# Side-chain swaps in a nanobody against a Thiomicrospira toxin

The target is a toxin from Thiomicrospira.

Target sequence: MKIELSPKAQEDLSYIWDYTYHQWGTMQAETYVRNIWHAIESLKSSYNSSQSIDFVRAGYRKIQTGSHVIFFKQASDTITVIRILHQQMDISRHLSTDL

Starting nanobody, numbered sequentially rather than by an antibody scheme: DVQLVESGGGLVQAGGSLRLSCAASGFLSDGDIMYWGRQAPGKGREWVSFIFEGLGFTAYASSVKGRFTISRDNAKNTLYLQMNNLKPEDTALYYCAKNDFDESGGRFVSWGQGTQVTVSS

Backbone model:
Amino acid sequence: MKIELSPKAQEDLSYIWDYTYHQWGTMQAETYVRNIWHAIESLKSSYNSSQSIDFVRAGYRKIQTGSHVIFFKQASDTITVIRILHQQMDISRHLSTDL
Amino acid sequence: DVQLVESGGGLVQAGGSLRLSCAASGFLSDGDIMYWGRQAPGKGREWVSFIFEGLGFTAYASSVKGRFTISRDNAKNTLYLQMNNLKPEDTALYYCAKNDFDESGGRFVSWGQGTQVTVSS
């Protein structure tokens, strides 16, 4: 089982790091990004714990970690993380591109 | 105990390029987050770029995005920062760092001594 991040998910992580760093410093930013990584890694063994969002996008699923929601899909042996969005910016809001 | 040693700094004219290196004396795992920071004269430390090898992920401060590239050579146990299109405001002591743990499991950041980058106009 492989895990990869989309270009947009990489941008999301950069934003999360920058925001957290400016609010709470290096140690807190590292802790938060590492917690996101642990949540993503857990998908290799706990995929069934995730929630389907097929209504929004066929094959997409989500999990929450901290104040963020991780959106992903699986094809074959690969889990692709699509977005990592703040919990108040769910995929419906983000698709409107107003946020 | 991991030791980090930076090199590759120097004096360069604006618009020029430098490549910084950070040699690590211990093993670096895929779970390590490594980063470059800098400290300009009279200012506090600020982050520049980080790499999380376990996710194949890199990030950049907005002031350097598009100009700087972080990379890691696991075979050489070395972290790099390619700096292009340098500006006078990039002048700073550049250091690499990683998260580390003491014998009690407490977290701390291991720092290198730094390498000076000076960009003249």

All structures and binding effects described here are computed, and none has been measured.

## CDR2 and the base of CDR3

Round 1 makes the swap G54W in CDR2, which is predicted to be tolerated, with no clear change from the starting design. Binder Gly54 only grazes target Trp37 and Glu41, whereas the new indole rests against Trp37. Elsewhere, binder Ala59 loses its contact with target Ser14, and binder Arg107 its hydrogen bond to target Thr31. These losses may offset the added packing. The starting design remains the reference, the best design so far and the basis for the next swap.

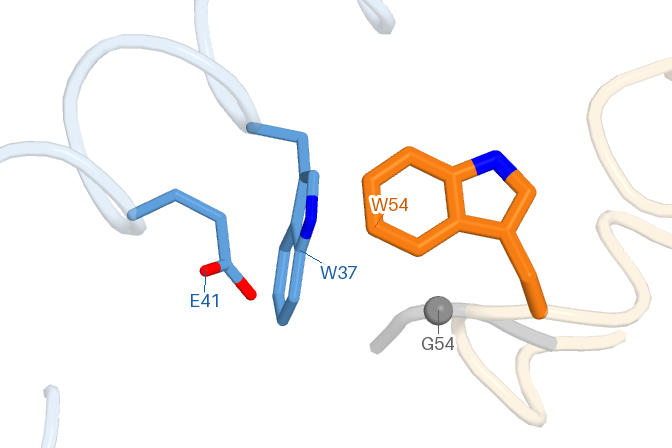
G54W beside target Trp37 and Glu41, with the old side chain in gray, the new one in orange and target residues in blue. Each close-up shows one of several predicted models, with close polar atoms joined by dashes; only those that persist from model to model count as bonds in the text.

In round 2, the CDR3 swap N99S is predicted to be advantageous. Binder Asn99 lies against target Glu30, while the shorter serine hydrogen-bonds to it and adds a backbone hydrogen bond with target Arg34.

The nanobody also shifts on the toxin. Binder Phe52 now reaches target Arg34, and binder Phe57 reaches target Val33. In the framework, Trp47 trades its packing and hydrogen bond with target Asp18 for a hydrogen bond to target Tyr21, while binder Arg45 loses its backbone bond to that tyrosine. The benefit could come from the serine's own bonds, the new seating, or both. N99S is carried forward in the new reference.

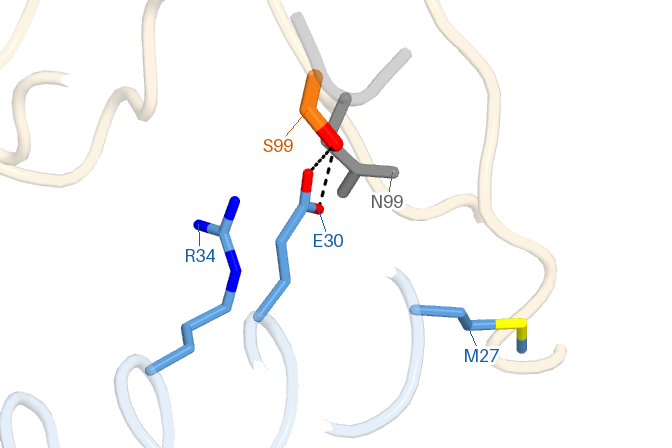
N99S with target Met27, Glu30 and Arg34.

## Glycines of CDR1 and CDR2

Round 3 introduces G31T in CDR1, with no predicted gain or loss. Threonine keeps the backbone hydrogen bond that glycine makes with target Arg34 and adds contact with target Trp37, but the hydrogen bond between binder Trp47 and target Tyr21 disappears. The reference keeps Gly31.

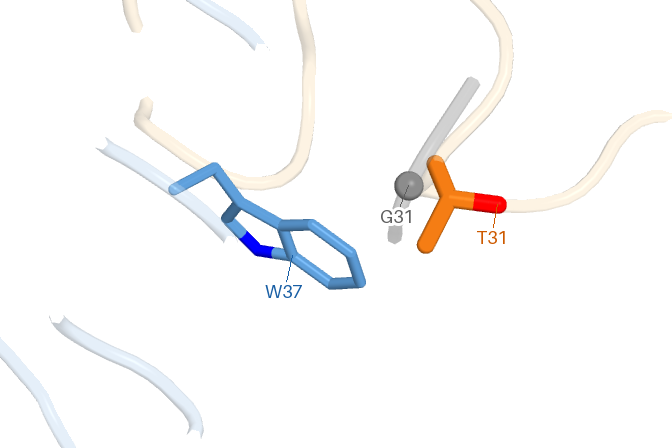
G31T next to target Trp37.

The CDR2 swap G56S, in round 4, is predicted to be neutral. Binder Gly56 makes only glancing contact with target Gln10, and serine forms a backbone hydrogen bond with that residue. Such a bond may add little where water can serve as an alternative partner. The swap is not retained.

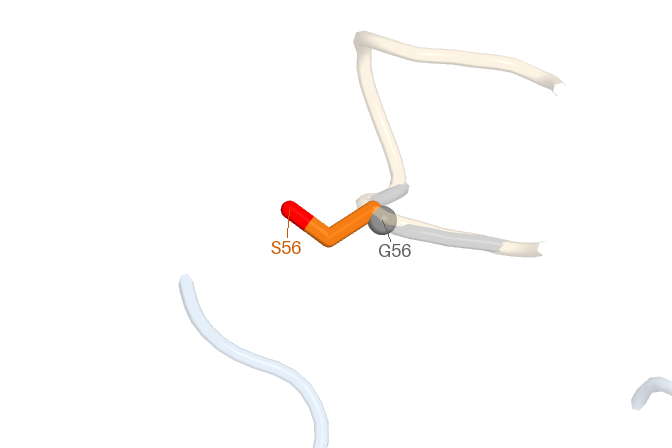
G56S, with no target residue near enough to be drawn.

Round 5 tries G56T, and the variant is expected to bind about as well as the reference. Threonine makes no lasting contact with the toxin, so glycine's faint touch on target Gln10 appears dispensable. The reference is unchanged.

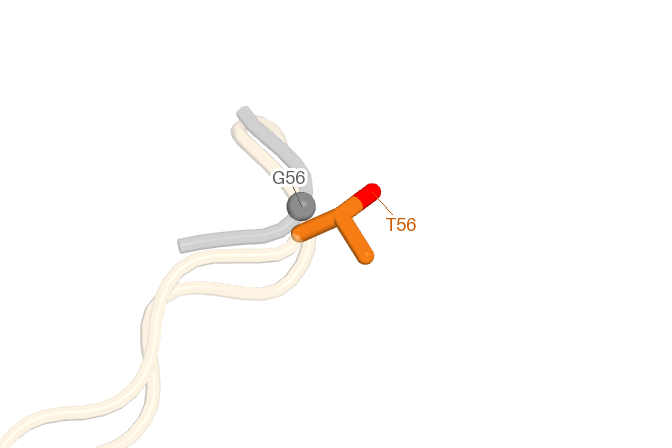
G56T, with no target residue within drawing range.

In round 6, G56Y is likewise predicted to be tolerated without benefit. The large ring finds no stable partner, and binder Phe57 loses contact with target Val33. With glycine, serine, threonine and tyrosine faring alike, the side chain at this position seems to matter little. Gly56 stays.

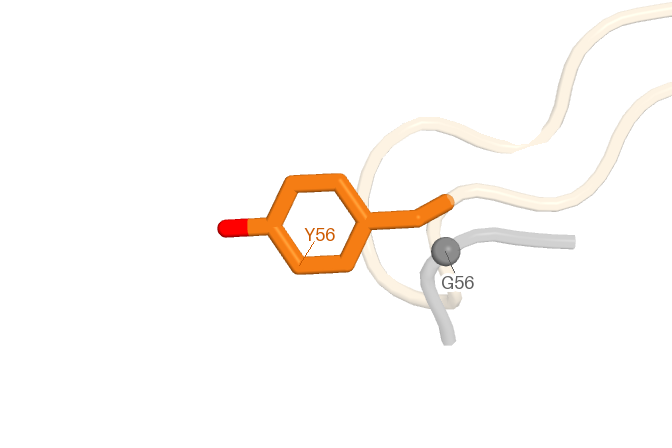
G56Y, with no target residue close enough to show.

Round 7 makes the CDR2 swap G54A and leaves predicted binding about level. The added methyl group sits against target Trp37, which glycine only brushes, but this small hydrophobic contact seems too modest to count. It is not carried forward.

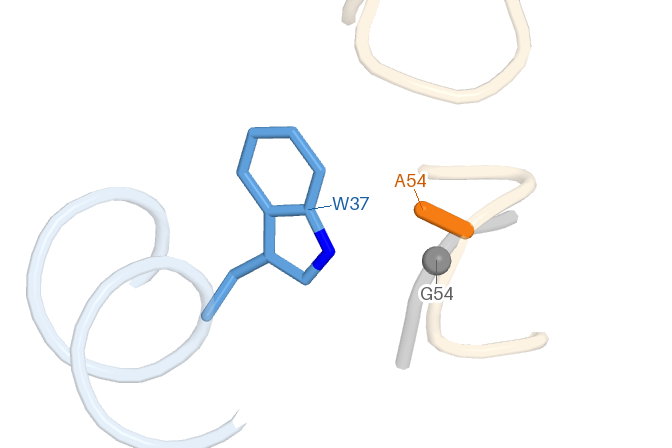
G54A alongside target Trp37.

## Hydrophobic side chains of CDR2 and CDR1

In round 8, F52I in CDR2 is predicted to be damaging. Binder Phe52 lies across Val33, Arg34 and Trp37 on a target helix. The isoleucine variant cannot be placed reliably on the toxin, so its contacts are unknown. One plausible reading is that a shorter, branched side chain cannot cover this patch as a flat aromatic ring does. The reference retains Phe52.

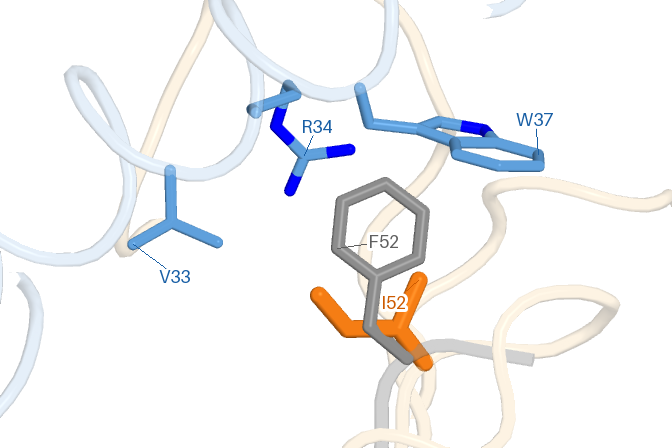
F52I with target Val33, Arg34 and Trp37.

Round 9 introduces I33F in CDR1 and yields a large predicted gain. Binder Ile33 contacts target Glu30 and Arg34. Phenylalanine keeps these partners and extends to target Trp17 and Val33, while binder Ala59 gives up a contact with Trp17. The ring probably fills space that isoleucine leaves open, burying nonpolar surface while lying along the aliphatic parts of the charged side chains. I33F joins N99S in the reference.

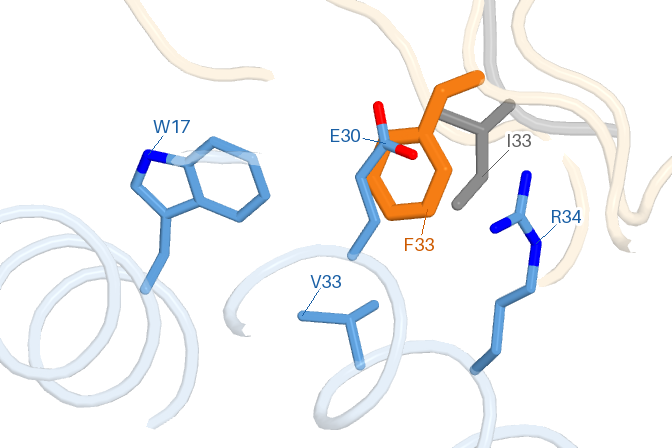
I33F among target Trp17, Glu30, Val33 and Arg34.

## The CDR2 turn and the CDR3 loop

Round 10 repeats G54A on the updated reference, and it is again predicted to be neutral. As before, alanine turns a marginal contact with target Trp37 into firmer packing. Neither a small nor a large side chain has helped at this position, and Gly54 is kept.

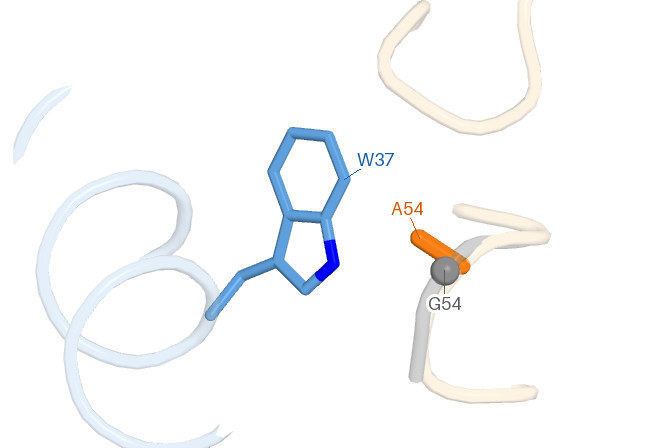
G54A near target Trp37.

The CDR3 swap G105D, in round 11, is predicted to be tolerated but brings no advantage. Neither glycine nor aspartate engages the toxin consistently, so the new charge probably faces solvent. The reference stands.

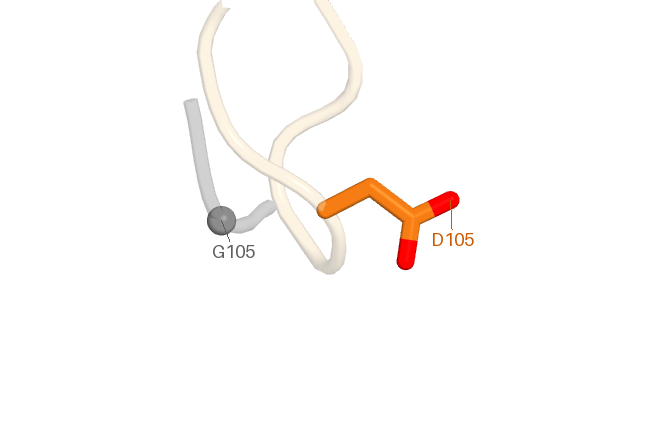
G105D, with no target residue near enough to appear.

Round 12 tests D100Q in CDR3, giving a design expected to be neither a stronger nor a weaker binder. Aspartate and glutamine both merely skim target Arg34. Removing the negative charge has no evident cost, which suggests that binder Asp100 forms no important ion pair with that arginine. The swap is set aside.

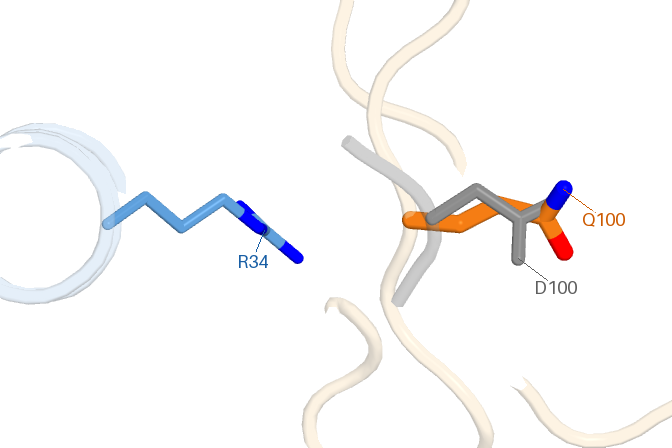
D100Q beside target Arg34.

In round 13, F108S in CDR3 makes essentially no difference to predicted binding. Neither the ring nor the serine holds a contact with the target, which probably explains why so much bulk can be removed. The reference keeps Phe108.

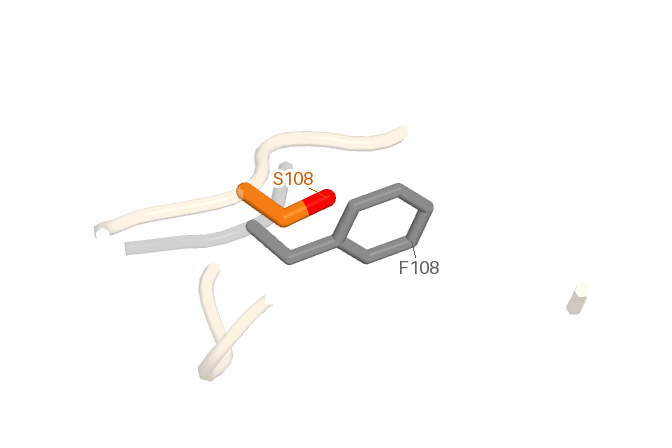
F108S, with no target residue close enough to be drawn.

D100S, in round 14, is predicted to be neutral. Serine, like aspartate, stays at the fringe of target Arg34. Binder Trp47 loses its hydrogen bond to target Tyr21 without apparent penalty, and Asp100 remains in the reference.

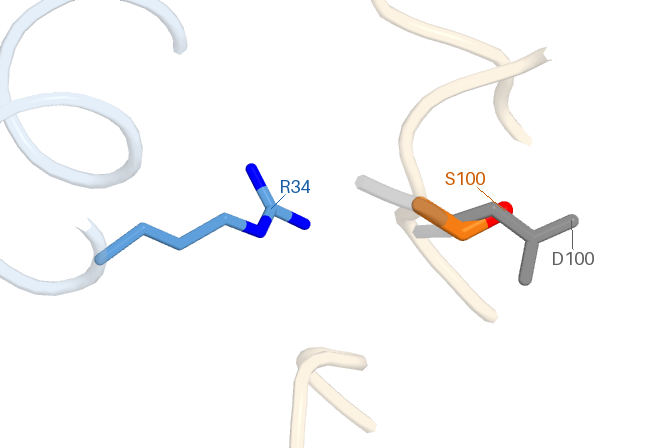
D100S next to target Arg34.

## Around target Glu30

Round 15 makes the CDR1 swap F33D, and the result is expected to be a much weaker binder. Aspartate loses the ring's contacts with target Trp17 and Val33. It forms a salt bridge with target Arg34, but also sits against target Glu30, bringing like charges together.

Other binder residues rearrange. Tyr35 loses its hydrogen bond to target Glu30, Phe52 its contact with target Val33, and Ser99 its backbone bond with target Arg34. New packing of binder Trp47 against target Trp17 and Thr26, and of binder Phe50 against target Glu30, does not compensate. Lost nonpolar burial and charge repulsion probably both contribute. Phe33 is retained.

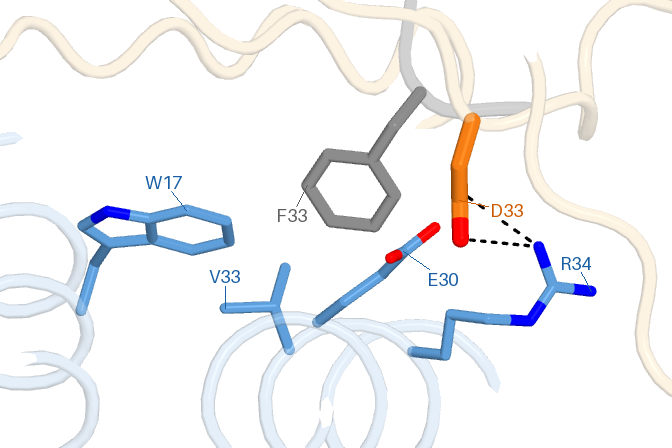
F33D with target Trp17, Glu30, Val33 and Arg34.

In round 16, R107Y in CDR3 is predicted to be tolerated, with no net gain. Binder Arg107 lies along target Glu30 and forms a salt bridge with it. Tyrosine keeps the packing, substitutes a hydrogen bond and also reaches target Met27. Binder Phe101 moves from target Arg34 to Met27, and binder Gly54 gains a backbone hydrogen bond with target Trp37. The bonds from binder Trp47 to target Tyr21 and from binder Ser99 to target Arg34 are lost. These exchanges appear to balance, and the reference is unchanged.

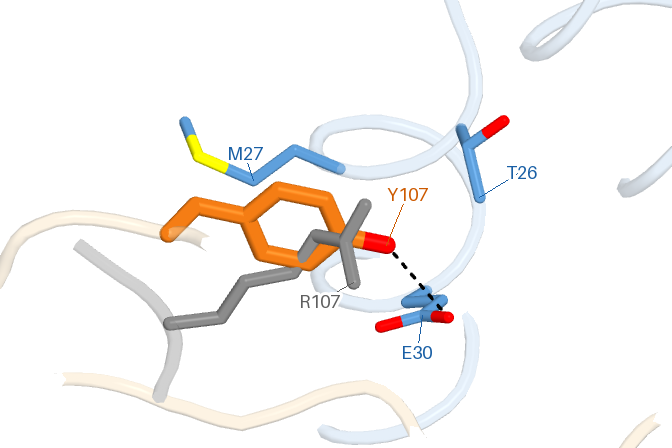
R107Y with target Thr26, Met27 and Glu30.

## The whole interface

The best design overall carries I33F+N99S and is expected to be a much stronger binder than the starting nanobody, although its interface is modelled with only moderate confidence.

Its sequence: DVQLVESGGGLVQAGGSLRLSCAASGFLSDGDFMYWGRQAPGKGREWVSFIFEGLGFTAYASSVKGRFTISRDNAKNTLYLQMNNLKPEDTALYYCAKSDFDESGGRFVSWGQGTQVTVSS

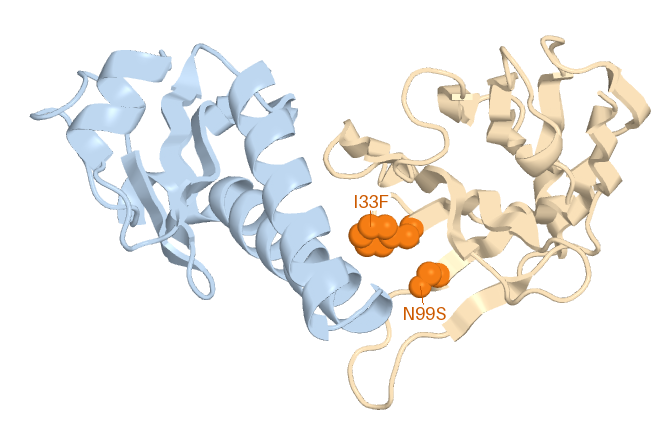
The whole final complex, with the target in pale blue, the binder in pale orange and the side chains changed by I33F+N99S as orange spheres.

The predictions favor aromatic coverage of the helical surface formed by target Trp17, Val33, Arg34 and Trp37. At binder positions 33 and 52, phenylalanine does better than isoleucine, suggesting that shape and reach matter as well as hydrophobicity. Binder Phe50 and Phe57 also cover target Trp17, Leu55 meets target Trp37, and framework Trp47 meets target Tyr21, though no swap tests these binder residues.

Beside this patch, target Glu30 and Arg34 take polar partners. Serine, which bonds to both, is favored over asparagine at binder position 99. Binder Tyr35 hydrogen-bonds to Glu30, and either arginine or tyrosine at position 107 can engage the same carboxylate. Binder Gly31 supplies a backbone bond with Arg34.

The swaps tried at binder positions 31, 54, 56, 100, 105 and 108 offer no predicted benefit, even when they add a contact. The predictions argue against giving up the ring at position 52, and most strongly against replacing the ring at position 33 with an acidic side chain next to target Glu30, even one that forms a salt bridge with Arg34.